# Redesigning a nanobody against an Arthrobacter DUF3846 protein

The target, a DUF3846 domain-containing protein from an unclassified Arthrobacter: MNTTYNALVVPARLTQPVRIEAVNTDMSALQKVLAGNVGSITGADWHVYLNDEGNRMPPNVRAEVLIREAGVDIEDCVHGAAVFLGLEGMFRNRTFRAI

The starting nanobody: QVQLQESGGGLVQPGGSLRLSCAASGSIRSIGNMGWYRQDPGKGRELVALIFASGRKAYAGSVKGRFTISRDNAKNTVYLEMSSLKPEDTAVYYCNAFIRLTEDRPEDFWGQGTQVTVSS

A model of the two together, with the target as the first chain:
């Protein structure tokens, strides 16, 4: 079964660019990319995997903006890297500002 | 095999309160986040509230301050306490859980939905 998807990978550090790459969504692969426990938020036509260890990771301002623009208010802000699937439909109709 | 069973929906007047429950059962290795989504006719599902395995919570901006999510891990159950209900909260509410059965591939599971109607 193929679990690899083209995803928007949003690193926490601003010195690392947001990138599109193929990402395996098996738990071991996600834990490696996210460096820890995996949380999942599902939207109508999008999905995000994010780190679920809270303030042990650097804040991720870019991922927080994307999640809040989707109408979601997450407790203790977004930390660590985030992996977004299905963004083409959601974010093609919005202006994404560089941070 | 996993089943999510919602309960607690119904008809309530504006300003009223309801408590939704959703219990997960079946062959479950672990549960990550659990949550509630809702759907108006002709629209996609929108997140209402989510509680991560860590205990962190997320809310749609439209319900923050009025709804409270919680979970009981011993019962694999998530709750949504809904207060100050408005007519625009009328929807089918779906339980969601990010569940790992016995393999390295967690997936989202969904309940069948419970109707909440807020009407005079």

Residues are numbered sequentially along each chain, not by an antibody convention. All structures and binding effects described here came from computation rather than measurement.

The site centred on a target strand running from V38 to T42, with the strand residues Y49 and L50 nearby. The nanobody's N33 and Y37 hydrogen-bonded to the backbone there, while its F52 and F98 lay against the surface. CDR2 also reached the target's D52 and the loop from V72 to C77, and CDR3 extended toward the target's D26 and M27. Each trial altered the running best, which at first was the starting nanobody.

Trial 1. F52A/F98K came out far behind in the prediction. The nanobody's F52, in CDR2, had rested on the target's G39, I41, L50 and D52, and its F98, in CDR3, on the target's V38, S40 and Y49. The variant could not be placed reliably on the target. Alanine removes a ring and lysine brings a charge to a largely nonpolar patch, so either replacement could have been responsible.

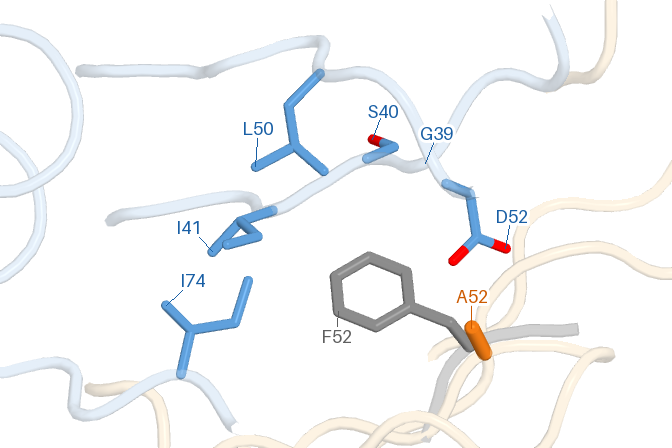
F52A, with the variant laid onto the earlier design's pose, shows the old side chain in gray, the new one in orange and target residues including G39, I41, L50 and D52 in blue. Here and below, any dashes link polar atoms that lie close in one sampled model; some don't hold up in repeat predictions, and the text doesn't count them.

Trial 2. S54N/F98L fell behind the running best in the prediction. In CDR2, S54 had hydrogen-bonded to the target's D52 through both backbone and side chain, whereas asparagine bonded only to that residue's backbone. Leucine at 98 just grazed the target's V38 and S40 and no longer reached Y49. CDR3 also lost hydrogen bonds to the target's M27 and T42. Thinner coverage of the strand may have mattered in this design, but the two replacements could not be separated.

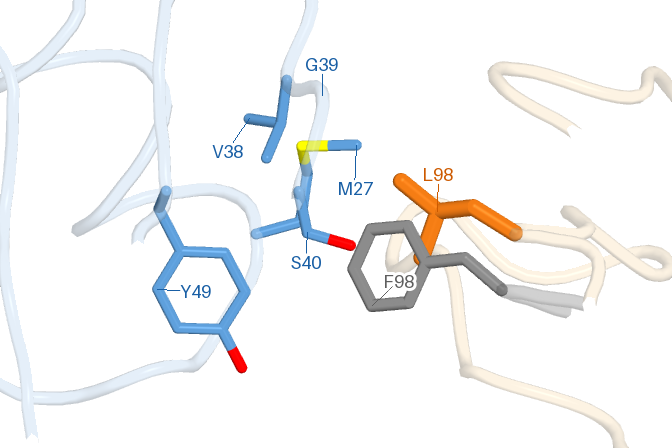
F98L is shown with the target's M27, V38, G39, S40 and Y49.

Trial 3. With S54L/R105K, the prediction was about level. Leucine at 54 gave up the hydrogen bonds to the target's D52 and only brushed D52 and E53. In CDR3, R105 had touched the target's T3 and formed a salt bridge with D26, while lysine made only faint contact with M27. Neither polar interaction seemed essential, perhaps because water competes well for exposed groups. The starting nanobody remained the running best.

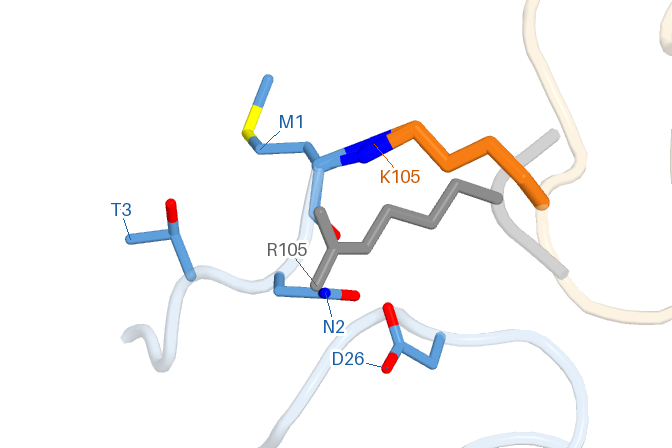
R105K is shown beside the target's M1, N2, T3 and D26.

Trial 4. F52Q/A53H landed far behind in the prediction, and no dependable binding arrangement emerged. Glutamine put a flexible polar chain where the F52 ring had covered the target's G39, I41 and L50. Histidine added bulk at CDR2 position 53, whose backbone had bonded to the target's D52. Loss of the ring was a plausible cause, as in trial 1, though crowding at 53 could also have contributed.

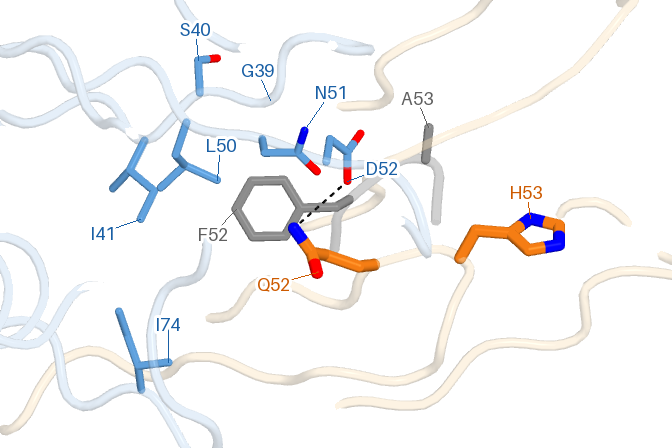
F52Q/A53H is shown among the target's G39, I41, L50, N51 and D52.

Trial 5. G32N came out ahead in the prediction. The CDR1 glycine had made no lasting contact, but asparagine hydrogen-bonded to the backbone of the target's V38. A short amide side chain suits the exposed backbone of a strand, and this bond probably explained the gain. The nanobody's F98 also extended onto the target's G39, although N33 lay less closely against S40 and CDR3 lost contacts with T3 and M27. This variant became the running best.

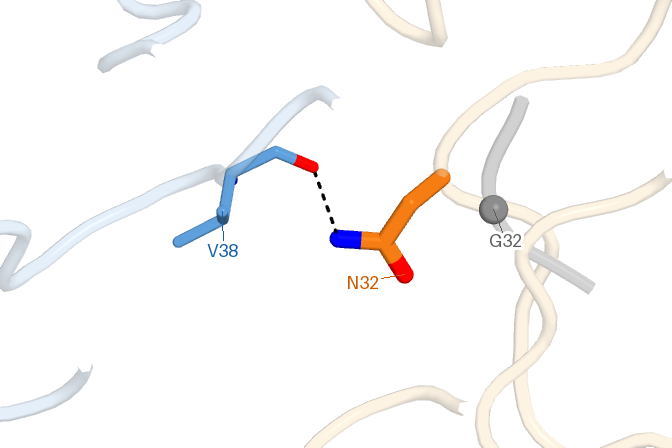
G32N is shown next to the target's V38.

Trial 6. D104N left the prediction essentially unchanged. The CDR3 aspartate had no stable partner in the running best, and asparagine merely skimmed the target's M27. Removing the charge apparently offered little while this residue was so loosely engaged, and the replacement was not kept.

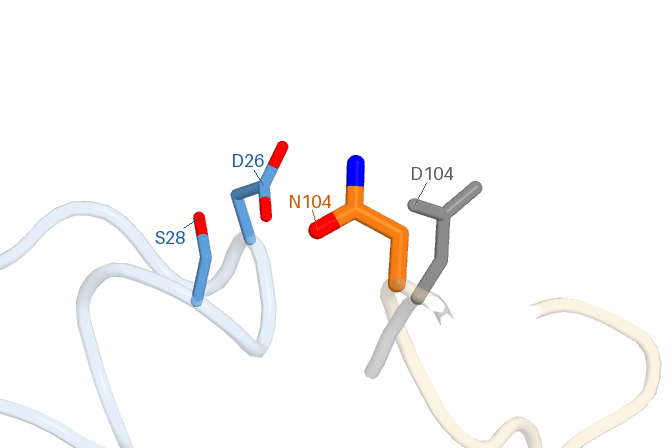
D104N is shown near the target's D26 and S28.

Trial 7. The prediction put N33I/L50R far behind, with no trustworthy placement on the target. Isoleucine could not reproduce the hydrogen bond from the CDR1 residue N33 to the backbone of the target's S40. Arginine introduced a long, charged side chain where the nanobody's L50, in CDR2, had lightly touched the target's S40 and I41. A lost bond, a poorly accommodated charge or both may have disrupted the fit.

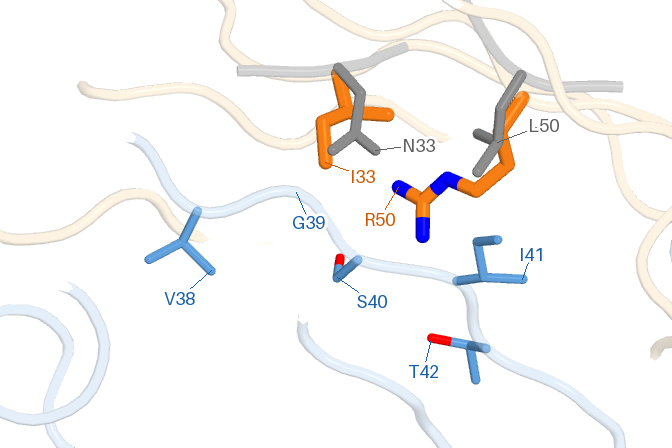
N33I/L50R is shown along the target strand from V38 to T42.

Trial 8. L50Y/A53Y also came out far behind in the prediction. Tyrosine at the nanobody's position 50 lay more fully against the target's S40 and I41 than leucine had, and tyrosine at 53 kept the backbone bond to the target's D52. The nanobody's P106 even gained contact with the target's M27. These contacts did not explain the setback, a reminder that more contact need not mean a better design.

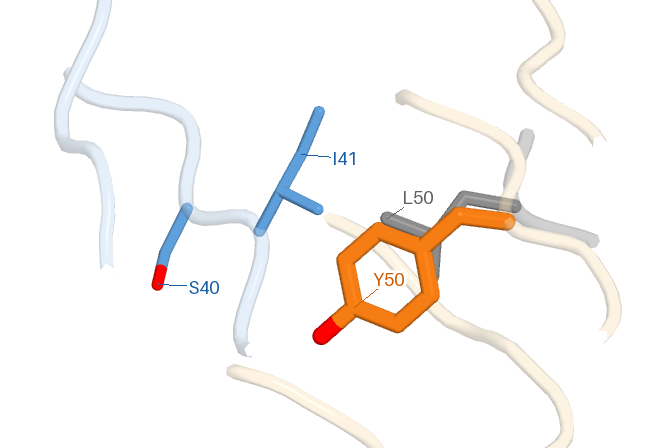
L50Y is shown against the target's S40 and I41.

Trial 9. R105E neither gained nor lost appreciable ground in the prediction. By now the CDR3 arginine only grazed the target's D26 and Q31. Glutamate settled against D26 and M27 and hydrogen-bonded to the M27 backbone, but it also brought its negative charge close to that of D26. The new contacts and the repulsion may have cancelled out. The running best kept its arginine.

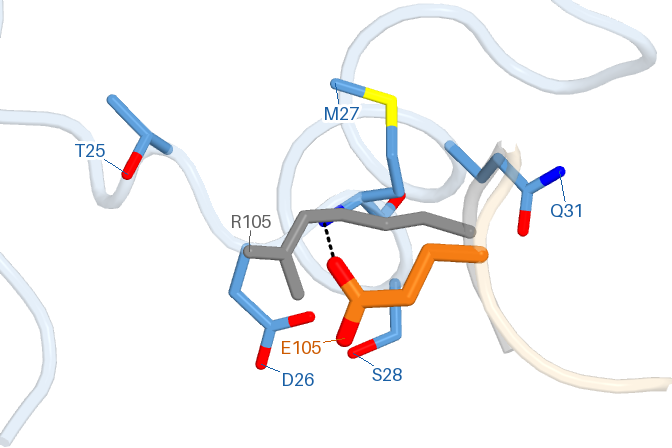
R105E is shown with the target's T25, D26, M27, S28 and Q31.

Trial 10. G55I/F98I finished far behind in the prediction. At CDR2 position 55, isoleucine touched the target's E75 as lightly as glycine had. At 98, a ring spanning the target's V38, G39, S40 and Y49 gave way to a side chain that scarcely reached S40. New contacts elsewhere, with the target's S40 and I74, did not compensate. Uncovering the strand may have been costly in this design, and replacing a flexible glycine could have strained CDR2.

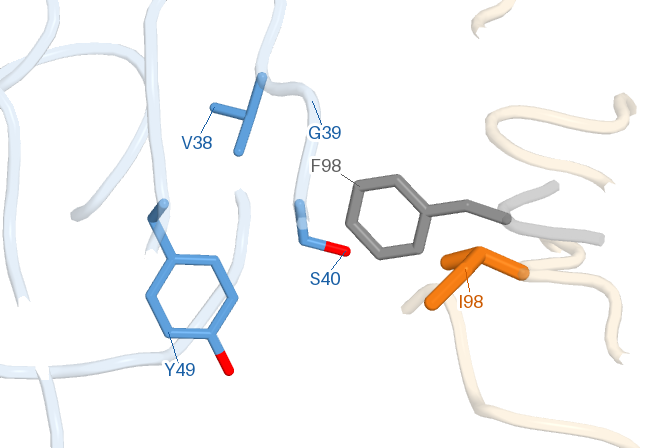
F98I is shown with the target's V38, G39, S40 and Y49.

Trial 11. For L50Y/F52I, the prediction was far behind the running best, and the model found no convincing way to dock it. The nanobody's L50 had been in light contact with the target's S40 and I41, and its F52 had covered the target's G39, I41, L50 and D52. Isoleucine is nonpolar but lacks the flat face that can lie close to a glycine, so shape may have mattered. However, L50Y had also been part of the setback in trial 8.

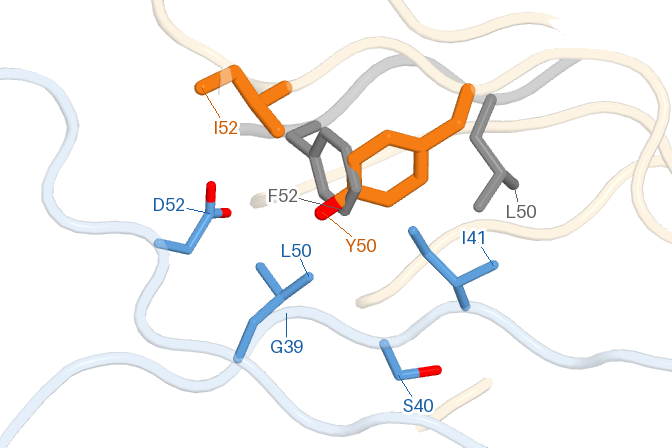
L50Y/F52I is shown with the target's G39, S40, I41, L50 and D52.

Trial 12. N33S/F98L came out behind in the prediction. Serine, shorter than asparagine, lost the bond to the backbone of the target's S40 and found no other lasting partner. Leucine at 98 made only glancing contact with the target's M27, V38 and S40. Both replacements loosened contact with the same strand, which likely accounted for the result, although their shares were unknown.

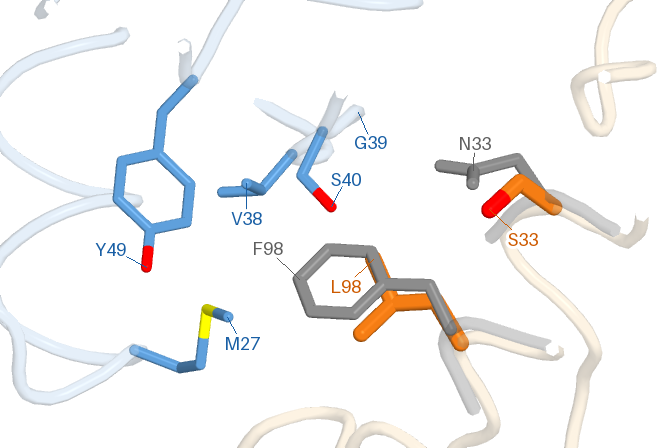
N33S/F98L is shown with the target's M27, V38, G39, S40 and Y49.

Trial 13. A58Y/R100W moved ahead in the prediction. In CDR2, A58 had touched the target's I74, while tyrosine reached I41 and D76. In CDR3, R100 had lacked a consistent partner, but tryptophan nestled against the target's M27, L30, V38 and Y49, a largely nonpolar cluster well suited to a broad ring. The nanobody also repositioned: its F52 traded the target's I41 for S40, and the backbone bond to the target's E75 passed from its K57 to its Y59. Added nonpolar burial probably helped, though neither replacement was tested alone. Both joined G32N in the running best.

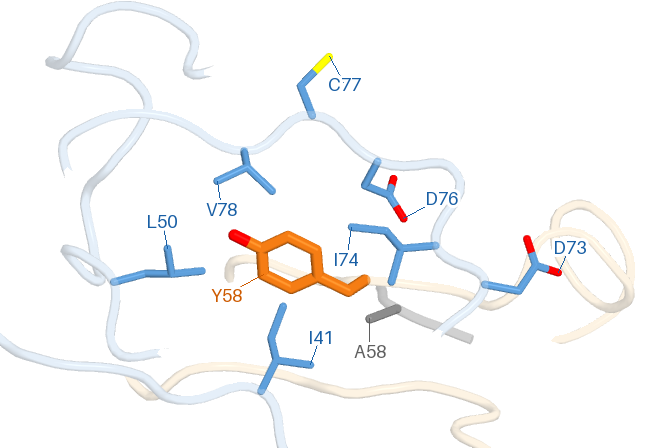
A58Y is shown among the target's I41, L50, I74, D76 and V78.

Trial 14. S54Q/K57P dropped behind in the prediction. Glutamine lost the hydrogen bonds from S54 to the target's D52, while proline at CDR2 position 57 brushed the target's D76 much as lysine had. The nanobody's F52 and Y58 lost contact with the target's S40 and I41, respectively, although CDR3 gained bonds to M1 and M27. Since trial 3 had tolerated losing S54, the proline may have contributed by constraining the backbone.

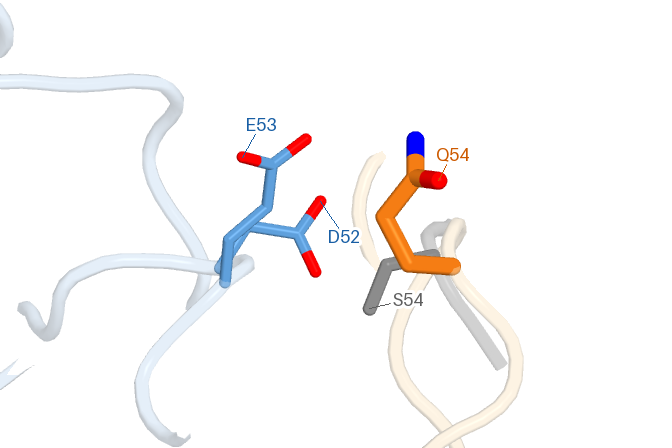
S54Q is shown beside the target's D52 and E53.

Trial 15. F98V/P106T roughly tied with the running best in the prediction. Valine only grazed the target's S40, where phenylalanine had lain against S40 and Y49. Threonine at CDR3 position 106 settled on the target's M27, whereas proline had lightly touched T25 and Y49. CDR2 lost some contact with the target's D52 and I41. The nanobody's W100, now covering the target's V38 and Y49, may have made the ring at 98 less necessary, or threonine may have offset its loss. Neither replacement was kept.

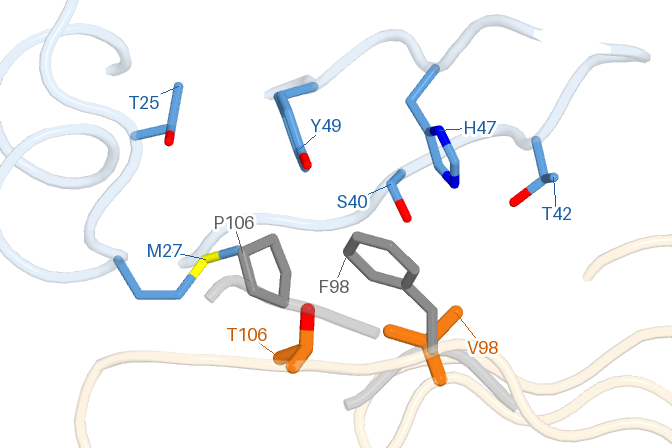
F98V/P106T is shown with the target's T25, M27, S40 and Y49.

Trial 16. R56L/D104N came out ahead in the prediction. In CDR2, R56 had hydrogen-bonded to the target's H79 and the backbone of C77, while leucine rested against N55 instead. The nanobody's D104 had been lying near the like charge of the target's D26. Neutral asparagine sat against D26 and bonded to the backbone of M1, and the nanobody's E103 gained a backbone bond to M27. D104N had made little difference in trial 6, so either the repositioned interface now gave it a repulsion to relieve or R56L supplied the gain. Both replacements were kept.

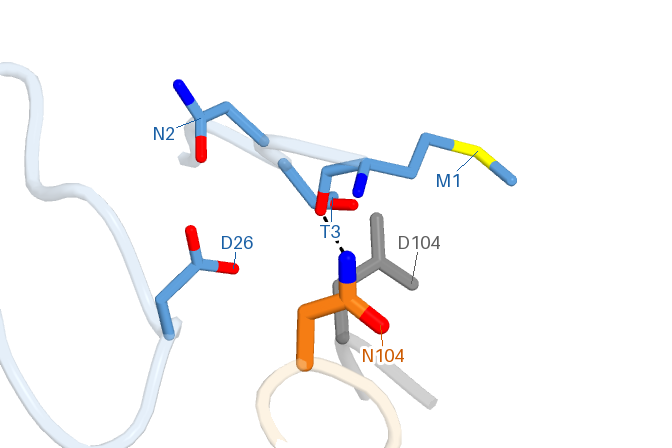
D104N is shown with the target's M1, N2, T3 and D26.

The best design overall carried G32N/R56L/A58Y/R100W/D104N. It came out far ahead of the starting nanobody in the prediction, with a confidently modelled interface.

Its sequence: QVQLQESGGGLVQPGGSLRLSCAASGSIRSINNMGWYRQDPGKGRELVALIFASGLKYYAGSVKGRFTISRDNAKNTVYLEMSSLKPEDTAVYYCNAFIWLTENRPEDFWGQGTQVTVSS

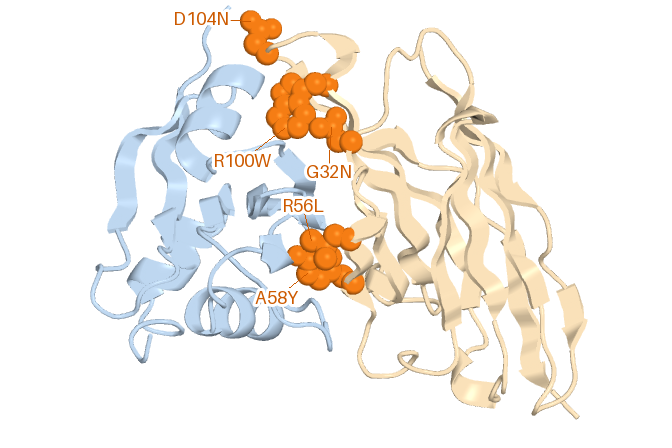
The whole final complex shows the target in pale blue, the nanobody in pale orange and the side chains that differ from the start as orange spheres.

Taken together, the predictions favored a binder that met the target's V38 to T42 strand with hydrogen bonds and covered the surface around it with rings. The nanobody's N32, N33 and Y37 supplied the bonds to the strand backbone, and G32N was the only gain traced to a single replacement. Its F52 covered the target's G39 and L50, while Y58 and W100, introduced together, reached I41 and the cluster of M27, L30, V38 and Y49. Phenylalanine was the safest choice at 98, although valine was tolerated alongside W100 and P106T.

At the edges, the predictions favored leucine at the nanobody's position 56 together with a neutral amide at 104, near the target's D26. Serine suited position 54 without appearing indispensable, and position 105 accepted either charge. The changes to avoid, all judged from paired replacements, were removing the ring at 52, losing the amide at 33, enlarging 50 or 53, and introducing isoleucine at 55 or proline at 57.